# Recognizing the helices and strand edge of a RelE/ParE family toxin

A site built from helices, a loop and the edge of a β-strand poses a mixed chemical problem. It presents nonpolar side chains alongside polar backbone groups, and a partner that displaces water from them has to reckon with both. The target here is a type II toxin-antitoxin system RelE/ParE family toxin from Actinomycetes, and its partner is a minibinder of 93 residues. All structures and effects on binding are a prediction model's presumably reasonable guesses, not measurements.

Target sequence: MSDEPRGLWPVAPSEAVGETLADPGLSAYLFSAVVALTVSIAEDPWLKGSTPLEGDDDWREVLILGGRGIAEYRINQDAHDVILTRILPF

Starting binder: MSKIEKIYEKAEKEGKKELDKTLKKKGYEIAEGYKIAAIPFKDKKGKYRLGANILAVVKEKNGNKPFLLPLFKPIKLSKEEQRVVEAVGKAEQ

Computed backbone of the complex, before any changes:
Amino acid sequence: MSDEPRGLWPVAPSEAVGETLADPGLSAYLFSAVVALTVSIAEDPWLKGSTPLEGDDDWREVLILGGRGIAEYRINQDAHDVILTRILPF
Amino acid sequence: MSKIEKIYEKAEKEGKKELDKTLKKKGYEIAEGYKIAAIPFKDKKGKYRLGANILAVVKEKNGNKPFLLPLFKPIKLSKEEQRVVEAVGKAEQ
């Protein structure tokens, strides 16, 4: 568990998430969900609603869109950053 | 262009101004791009209002590591604009 410093956790998109965010057809509500998620992750990436993927406490999944979607992200404790790896609306 | 589209365009322009101000203040640069969208939201009293949601991929001026910068700007509306936004917000419920 990293120290609570000093600053927020930068969140970077994966290539796949970047493509989703650049899509002209991106819905306003999915866009808003990603904005809210980015804010929450940057403050503390171990979100209470998130769970570890494949037993890795640093690889999280969390419900979005009121339970109608899932986001996945990877916490890089050594680098003190996060990669948002997948956004999947149901 | 409909009334709601004009209001959303105003909100997006105000959002861009907020982004530019924040980039200058924090010493950030756009690395890959940004998106701004107008979004209705309910305030604490249940009244629909309008904001600009902003998400930019930025980096520090002397850095090489891009990251997401989320921002939100509440938009001031005239009474007529407020009525239009409220009608749209109710229809989208």

The starting binder meets the target mainly through its strands. On its second strand, K35 rests against target L26 and F31, and A37 also touches F31. On the third, N53 contacts target F31 and V35 and hydrogen-bonds to S32, while L55 lies against target L21, F31 and V35. On the fourth, F67 meets target P10, L68 pairs with the backbone of target V11, and P70 sits against a target helix. Binder K65, in a loop, forms a salt bridge with target D81.

Each trial makes one or more replacements in the incumbent, the best binder so far, and is judged against it.

## The binder's fourth strand

Trial 1 makes the replacement P70H, and the prediction leaves the incumbent as much the better binder. Binder P70 fits against T38 and V39 on a target helix, whereas the histidine variant cannot be placed on the target with confidence. A compact nonpolar ring may suit this spot better than a larger, polar one, but there are no reliable new contacts to confirm it.

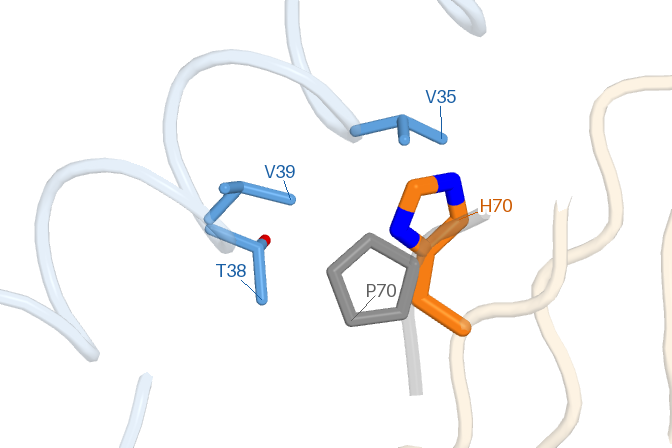
P70H is shown beside target V35, T38 and V39, with the old side chain in gray, the new one in orange and target residues in blue. Here and below, any dashes link polar atoms that lie close in one sampled model; the discussion ignores those that don't recur across predictions.

In trial 2, one would expect the A37S+L68W variant to bind far more weakly than the incumbent. Binder A37 normally touches target F31, and the side chain of binder L68 lies among target V11, P13 and T38. No dependable complex emerges for the variant. Either the added hydroxyl or the bulky indole could be responsible.

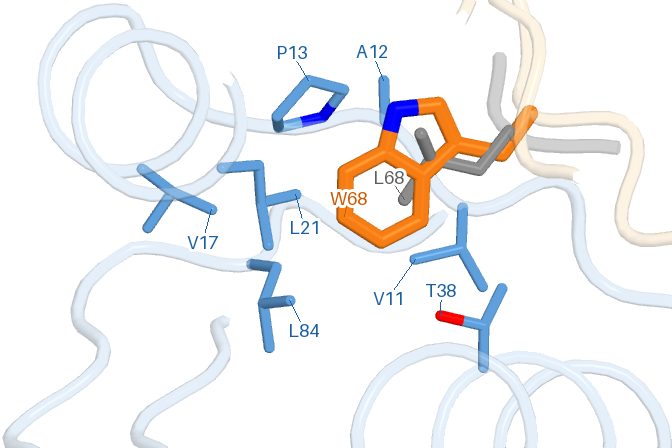
L68W is shown with target V11, A12, P13, V17, L21, T38 and L84.

Predicted binding by the L68T+P70E variant of trial 3 trails far behind that of the incumbent. Both original residues contact target T38, and without them the binder's position is uncertain. Threonine offers less nonpolar surface than leucine, and glutamate would bring a charge close to target V39, though these possible costs cannot be separated.

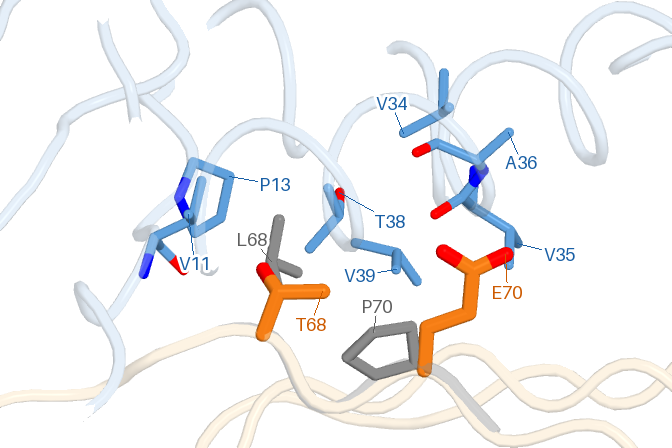
L68T+P70E is laid onto the earlier design's pose, near target V11, P13, V35, T38 and V39.

With L68I alone, in trial 4, the binder is predicted to hold the target much less strongly. Leucine's backbone hydrogen bond to target V11 and its side-chain packing give way to an unresolved arrangement. Isoleucine is the same size but branches closer to the backbone, which suggests that this position is sensitive to shape as well as hydrophobicity. The starting design remains the incumbent.

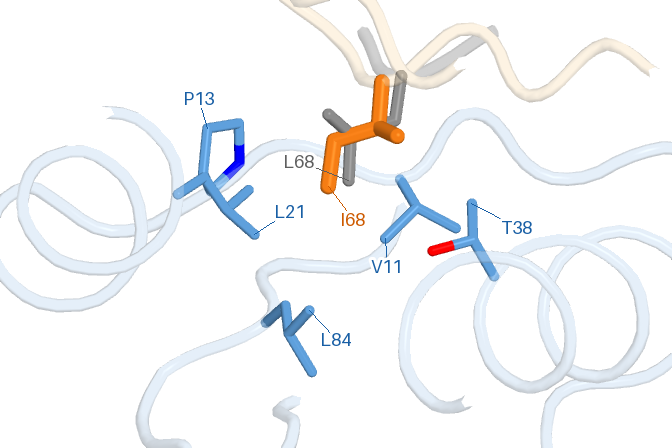
L68I is shown with target V11, P13, L21, T38 and L84.

## The binder's third strand

If V57T goes ahead, as in trial 5, the incumbent is predicted to be outperformed. Binder V57 has no persistent contact with the target, and threonine only grazes target P13. Exchanging a methyl for a hydroxyl preserves the branched shape that strands favor and may suit a partly exposed position, but so faint a contact does little to explain the gain. V57T is carried forward.

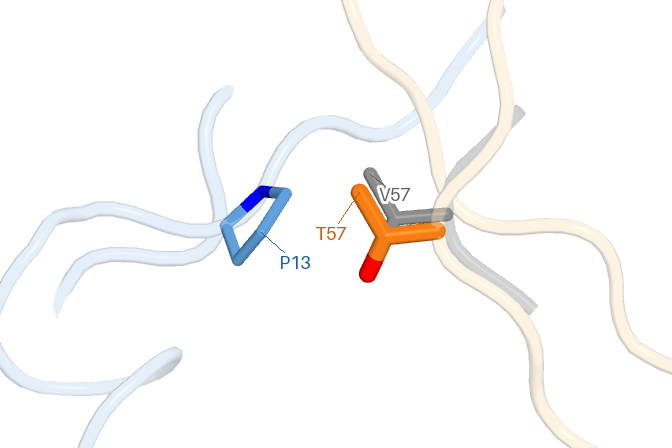
V57T is shown beside target P13.

One would expect the L55T variant of trial 6 to bind much more weakly than the new incumbent. Binder L55 covers a hydrophobic patch formed by target L21, F31 and V35, and with threonine there is no convincing docked structure. The shorter, more polar side chain probably fits that patch poorly.

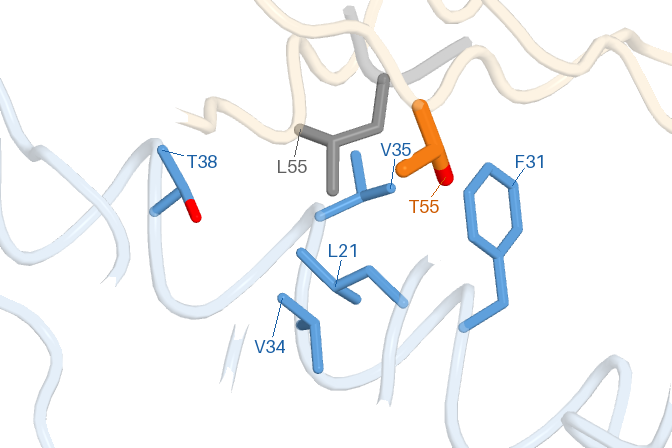
L55T is laid onto the earlier design's pose, with target L21, F31, V34, V35 and T38.

In trial 7, modelled binding by the I54F variant falls short of the incumbent's. Either residue only brushes target F31 and V35, and the changes appear nearby. Binder I39 gains contact with target Y29 and S32, while binder N53 shifts its packing from target V35 to S32. These contacts give no clear reason for the decline, and I54 stays.

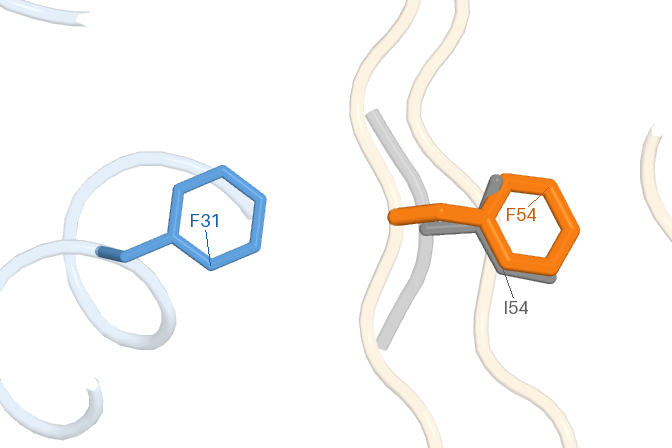
I54F is shown beside target F31.

## The second strand and the target loop

Edited by K35R in trial 8, the binder is predicted to bind far more strongly. Arginine keeps lysine's packing against target L26 and F31 and adds hydrogen bonds to the backbone of target L21, D23 and L26. Binder A37, I39 and N53 gain contact with target A28, Y29 and S32, respectively, while binder N53 leaves target F31 and binder F67 leaves target P10.

Both side chains are positive, so the likely advantage is geometric. Arginine's flat guanidinium group spreads its hydrogen-bond donors widely enough to reach several carbonyl oxygens where a target helix runs into a loop. K35R joins V57T in the incumbent.

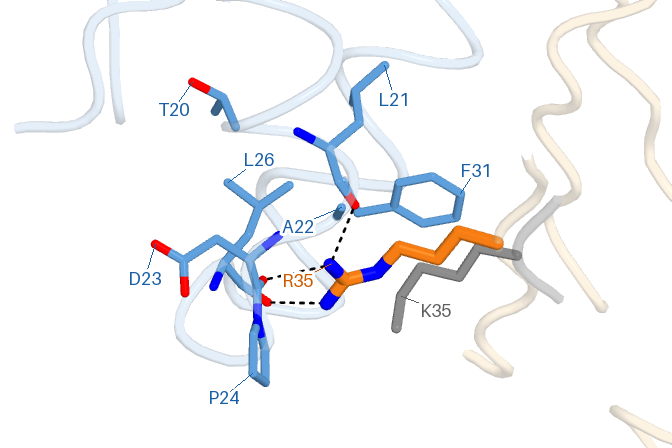
K35R is shown with target T20, L21, A22, D23, P24, L26 and F31.

If I36W is made, as in trial 9, the incumbent is expected to remain the better binder by a wide margin. Binder I36 has only glancing contact with target F31, yet the tryptophan variant finds no settled placement. Neighboring side chains on a strand point to opposite faces, so the indole may disturb the binder's own packing behind R35 and A37.

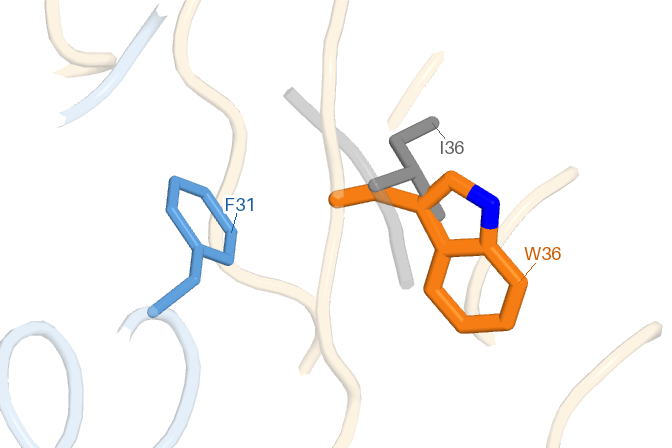
I36W is shown beside target F31.

For trial 10, one would expect R35F+L55F to bind far more weakly than the incumbent. Binder R35 supplies hydrogen bonds to the target backbone, and binder L55 by now contacts target L21, F31, V35 and T38. The variant yields no trustworthy complex. A phenyl ring cannot replace arginine's donors and might crowd the space at position 55, but the trial does not apportion the loss.

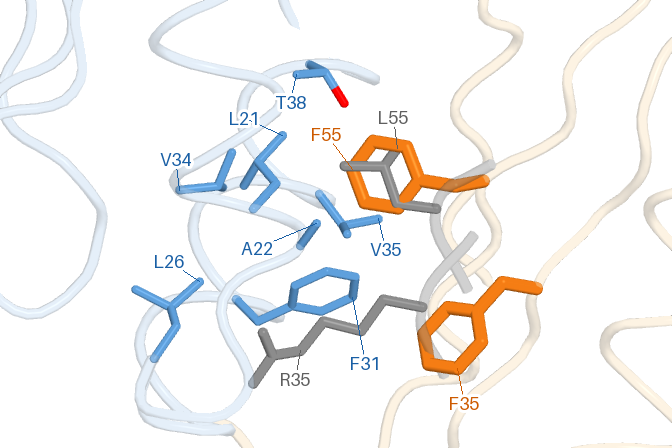
R35F+L55F is shown with target L21, A22, L26, F31, V34, V35 and T38.

## Across the third and fourth strands

Computed binding by the T57F variant of trial 11 trails that of the incumbent. Binder T57 has come to rest against target P13, and phenylalanine does the same without finding another partner. The ring apparently adds bulk that this position cannot use, so threonine is kept.

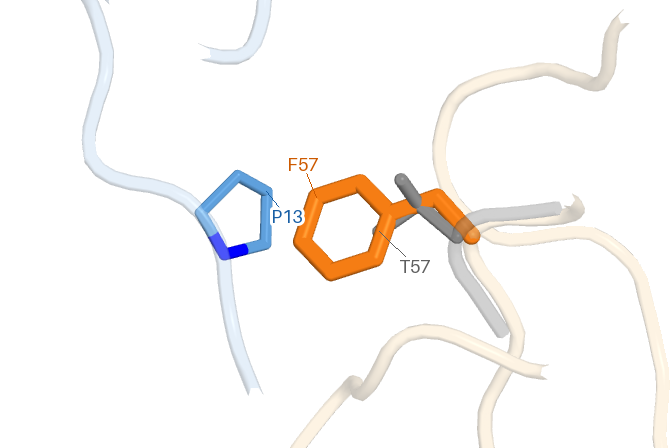
T57F is shown beside target P13.

With I54V+L55F, in trial 12, the binder is predicted to bind much less strongly. Binder I54 is marginal to the interface and L55 is central to it, but their replacements cannot be located reliably against the target. L55F also appears in trial 10, which casts suspicion on the ring, although it is never tested alone.

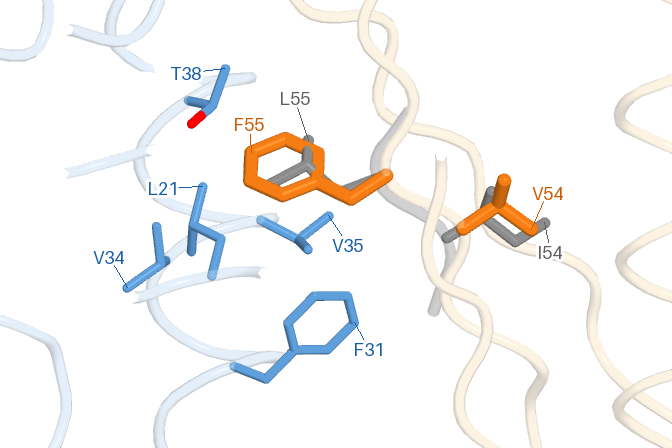
I54V+L55F is shown with target L21, F31, V34, V35 and T38.

Should I54V+L68W go ahead, as in trial 13, the incumbent is predicted to stay far ahead. Valine skims target F31 and V35 just as isoleucine does. Tryptophan keeps the backbone bond to target V11 and the packing on V11, P13 and T38, and it also reaches target V17, L21, V34 and L84.

Meanwhile, binder L55 loses target T38 and binder T57 loses target P13. The indole may win its contacts by lifting its neighbors away, though I54V could share the blame. A residue can touch more of the target without improving the design.

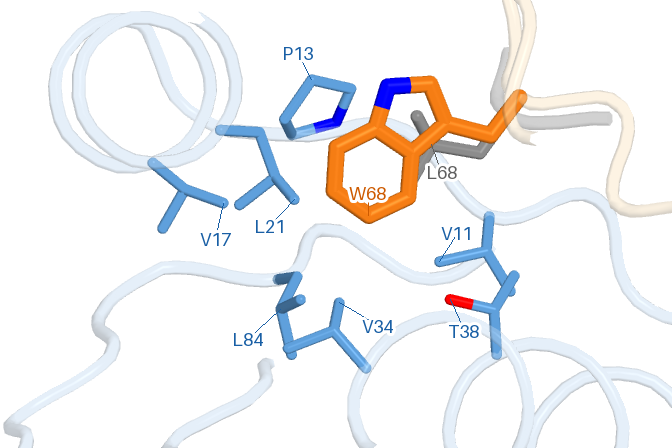
L68W is shown among target V11, P13, V17, L21, V34, T38 and L84.

One would expect the L71M+P74V variant of trial 14 to bind more tightly than the incumbent. On the fourth strand, position 71 scarcely reaches target V35 with either side chain, and position 74 makes no lasting target contact before or after. Binder I39 gains target A28, while binder N53 loses its hydrogen bond to target S32.

The contacts leave the gain largely unexplained. Valine generally suits a strand better than proline does, so the benefit may lie within the binder, but neither replacement can be credited alone. Both are carried forward.

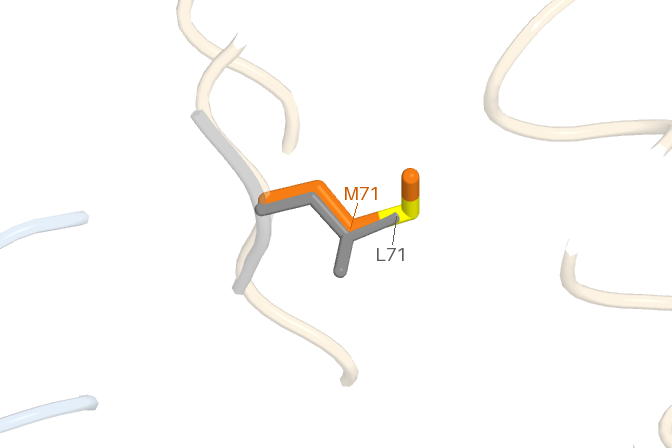
L71M is shown with no target residue close enough to be drawn.

## The target loop and the interface margins

In trial 15, predicted binding by the R35Y variant falls far below that of the new incumbent. Tyrosine lies against target L21, A22 and F31 but makes none of arginine's hydrogen bonds to the backbone. Binder F67 regains target P10, and binder A37 loses target A28. Aromatic packing appears to be a poor exchange for the guanidinium group.

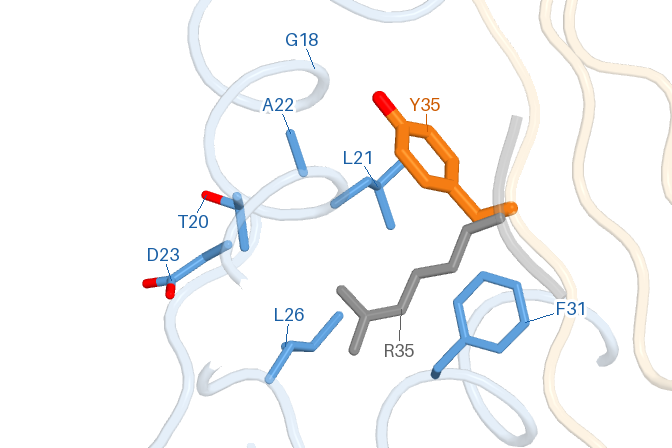
R35Y is shown with target G18, T20, L21, A22, D23, L26 and F31.

If the binder instead receives R35I, in trial 16, it is expected to bind much less strongly. Isoleucine touches target L21 and F31, but its side chain cannot donate a hydrogen bond. Binder N53 recovers its bond to target S32 and its contact with target V35, while binder A37 and I39 lose target A28 and binder L55 loses target T38. Together with the lysine and tyrosine results, this points to arginine's backbone bonds as the valuable feature, and R35 stays.

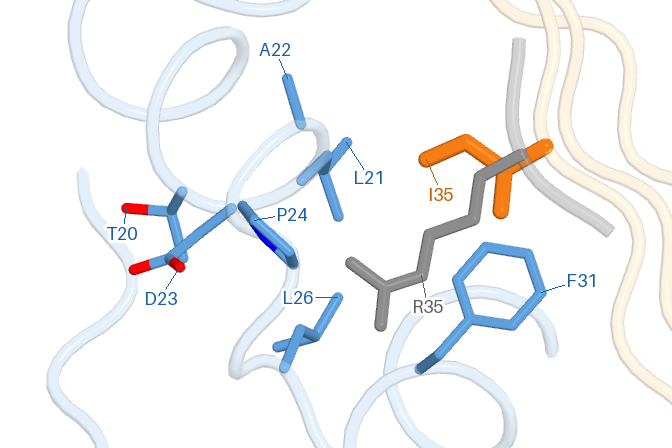
R35I is shown with target T20, L21, A22, D23, P24, L26 and F31.

If E32Y goes ahead, as in trial 17, the incumbent is predicted to remain the better binder. Binder E32, on the second strand, lightly touches target P13, whereas tyrosine has no consistent target contact. Binder L55 regains target V35, but binder R35 loses its hydrogen bond to target L21 and its packing on L26. The cost may therefore be indirect, arising from a less well seated arginine.

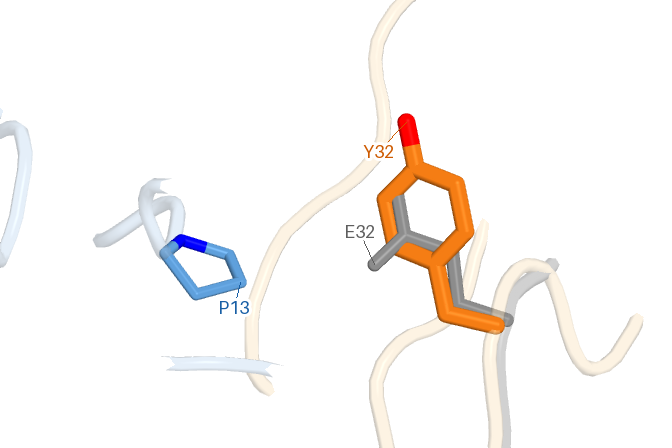
E32Y is shown with target P13.

In trial 18, one would expect K65R+F67V to bind more weakly than the incumbent. Binder K65 no longer holds the target steadily, and arginine restores the salt bridge with target D81. Binder F67 grazes target V11 and A12, while valine makes equally faint contact from target P10 through P13. Binder I39 loses target A28. A salt bridge that competes with water may bring little benefit, but the separate effects are unknown, and neither replacement is kept.

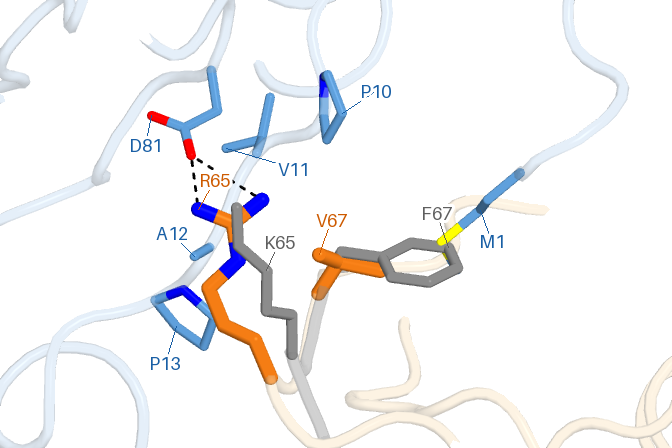
K65R+F67V is shown with target M1, P10, V11, A12, P13 and D81.

## The interface as a whole

The best design is the incumbent established in trial 14. It carries K35R+V57T+L71M+P74V, its modelled interface is confident, and it is predicted to bind far better than the starting design.

Final binder: MSKIEKIYEKAEKEGKKELDKTLKKKGYEIAEGYRIAAIPFKDKKGKYRLGANILATVKEKNGNKPFLLPMFKVIKLSKEEQRVVEAVGKAEQ

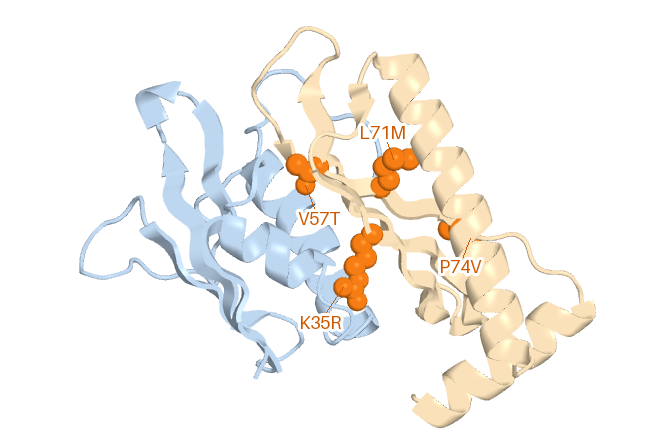
The final complex is shown with the target in pale blue, the binder in pale orange and the side chains that differ from the start as orange spheres.

The predictions favor a binder that combines hydrogen bonds to the target backbone with closely fitted nonpolar packing. Binder position 35 does best with arginine, which bonds to the backbone of target L21, D23 and L26 while lying against L26 and F31. Leucine is favored at binder position 55, over target L21, F31 and T38, and at position 68, where it pairs with target V11 and contacts P13 and T38. Proline suits position 70, against target T38 and V39, and a small polar threonine suits position 57, beside target P13.

Around these anchors, binder A37, I39 and N53 cover target A28, Y29, F31 and S32, and binder E92 hydrogen-bonds to target Y29, although no trial isolates their contributions. Binder M71 and V74 are favored as a pair, despite having little contact with the target.

The predictions argue against giving up arginine's donors at binder position 35, changing the shape of either leucine, or putting histidine in place of P70. They also disfavor aromatic replacements at binder positions 32, 36, 54 and 57. An added contact is best judged by what happens to the rest of the interface when it forms.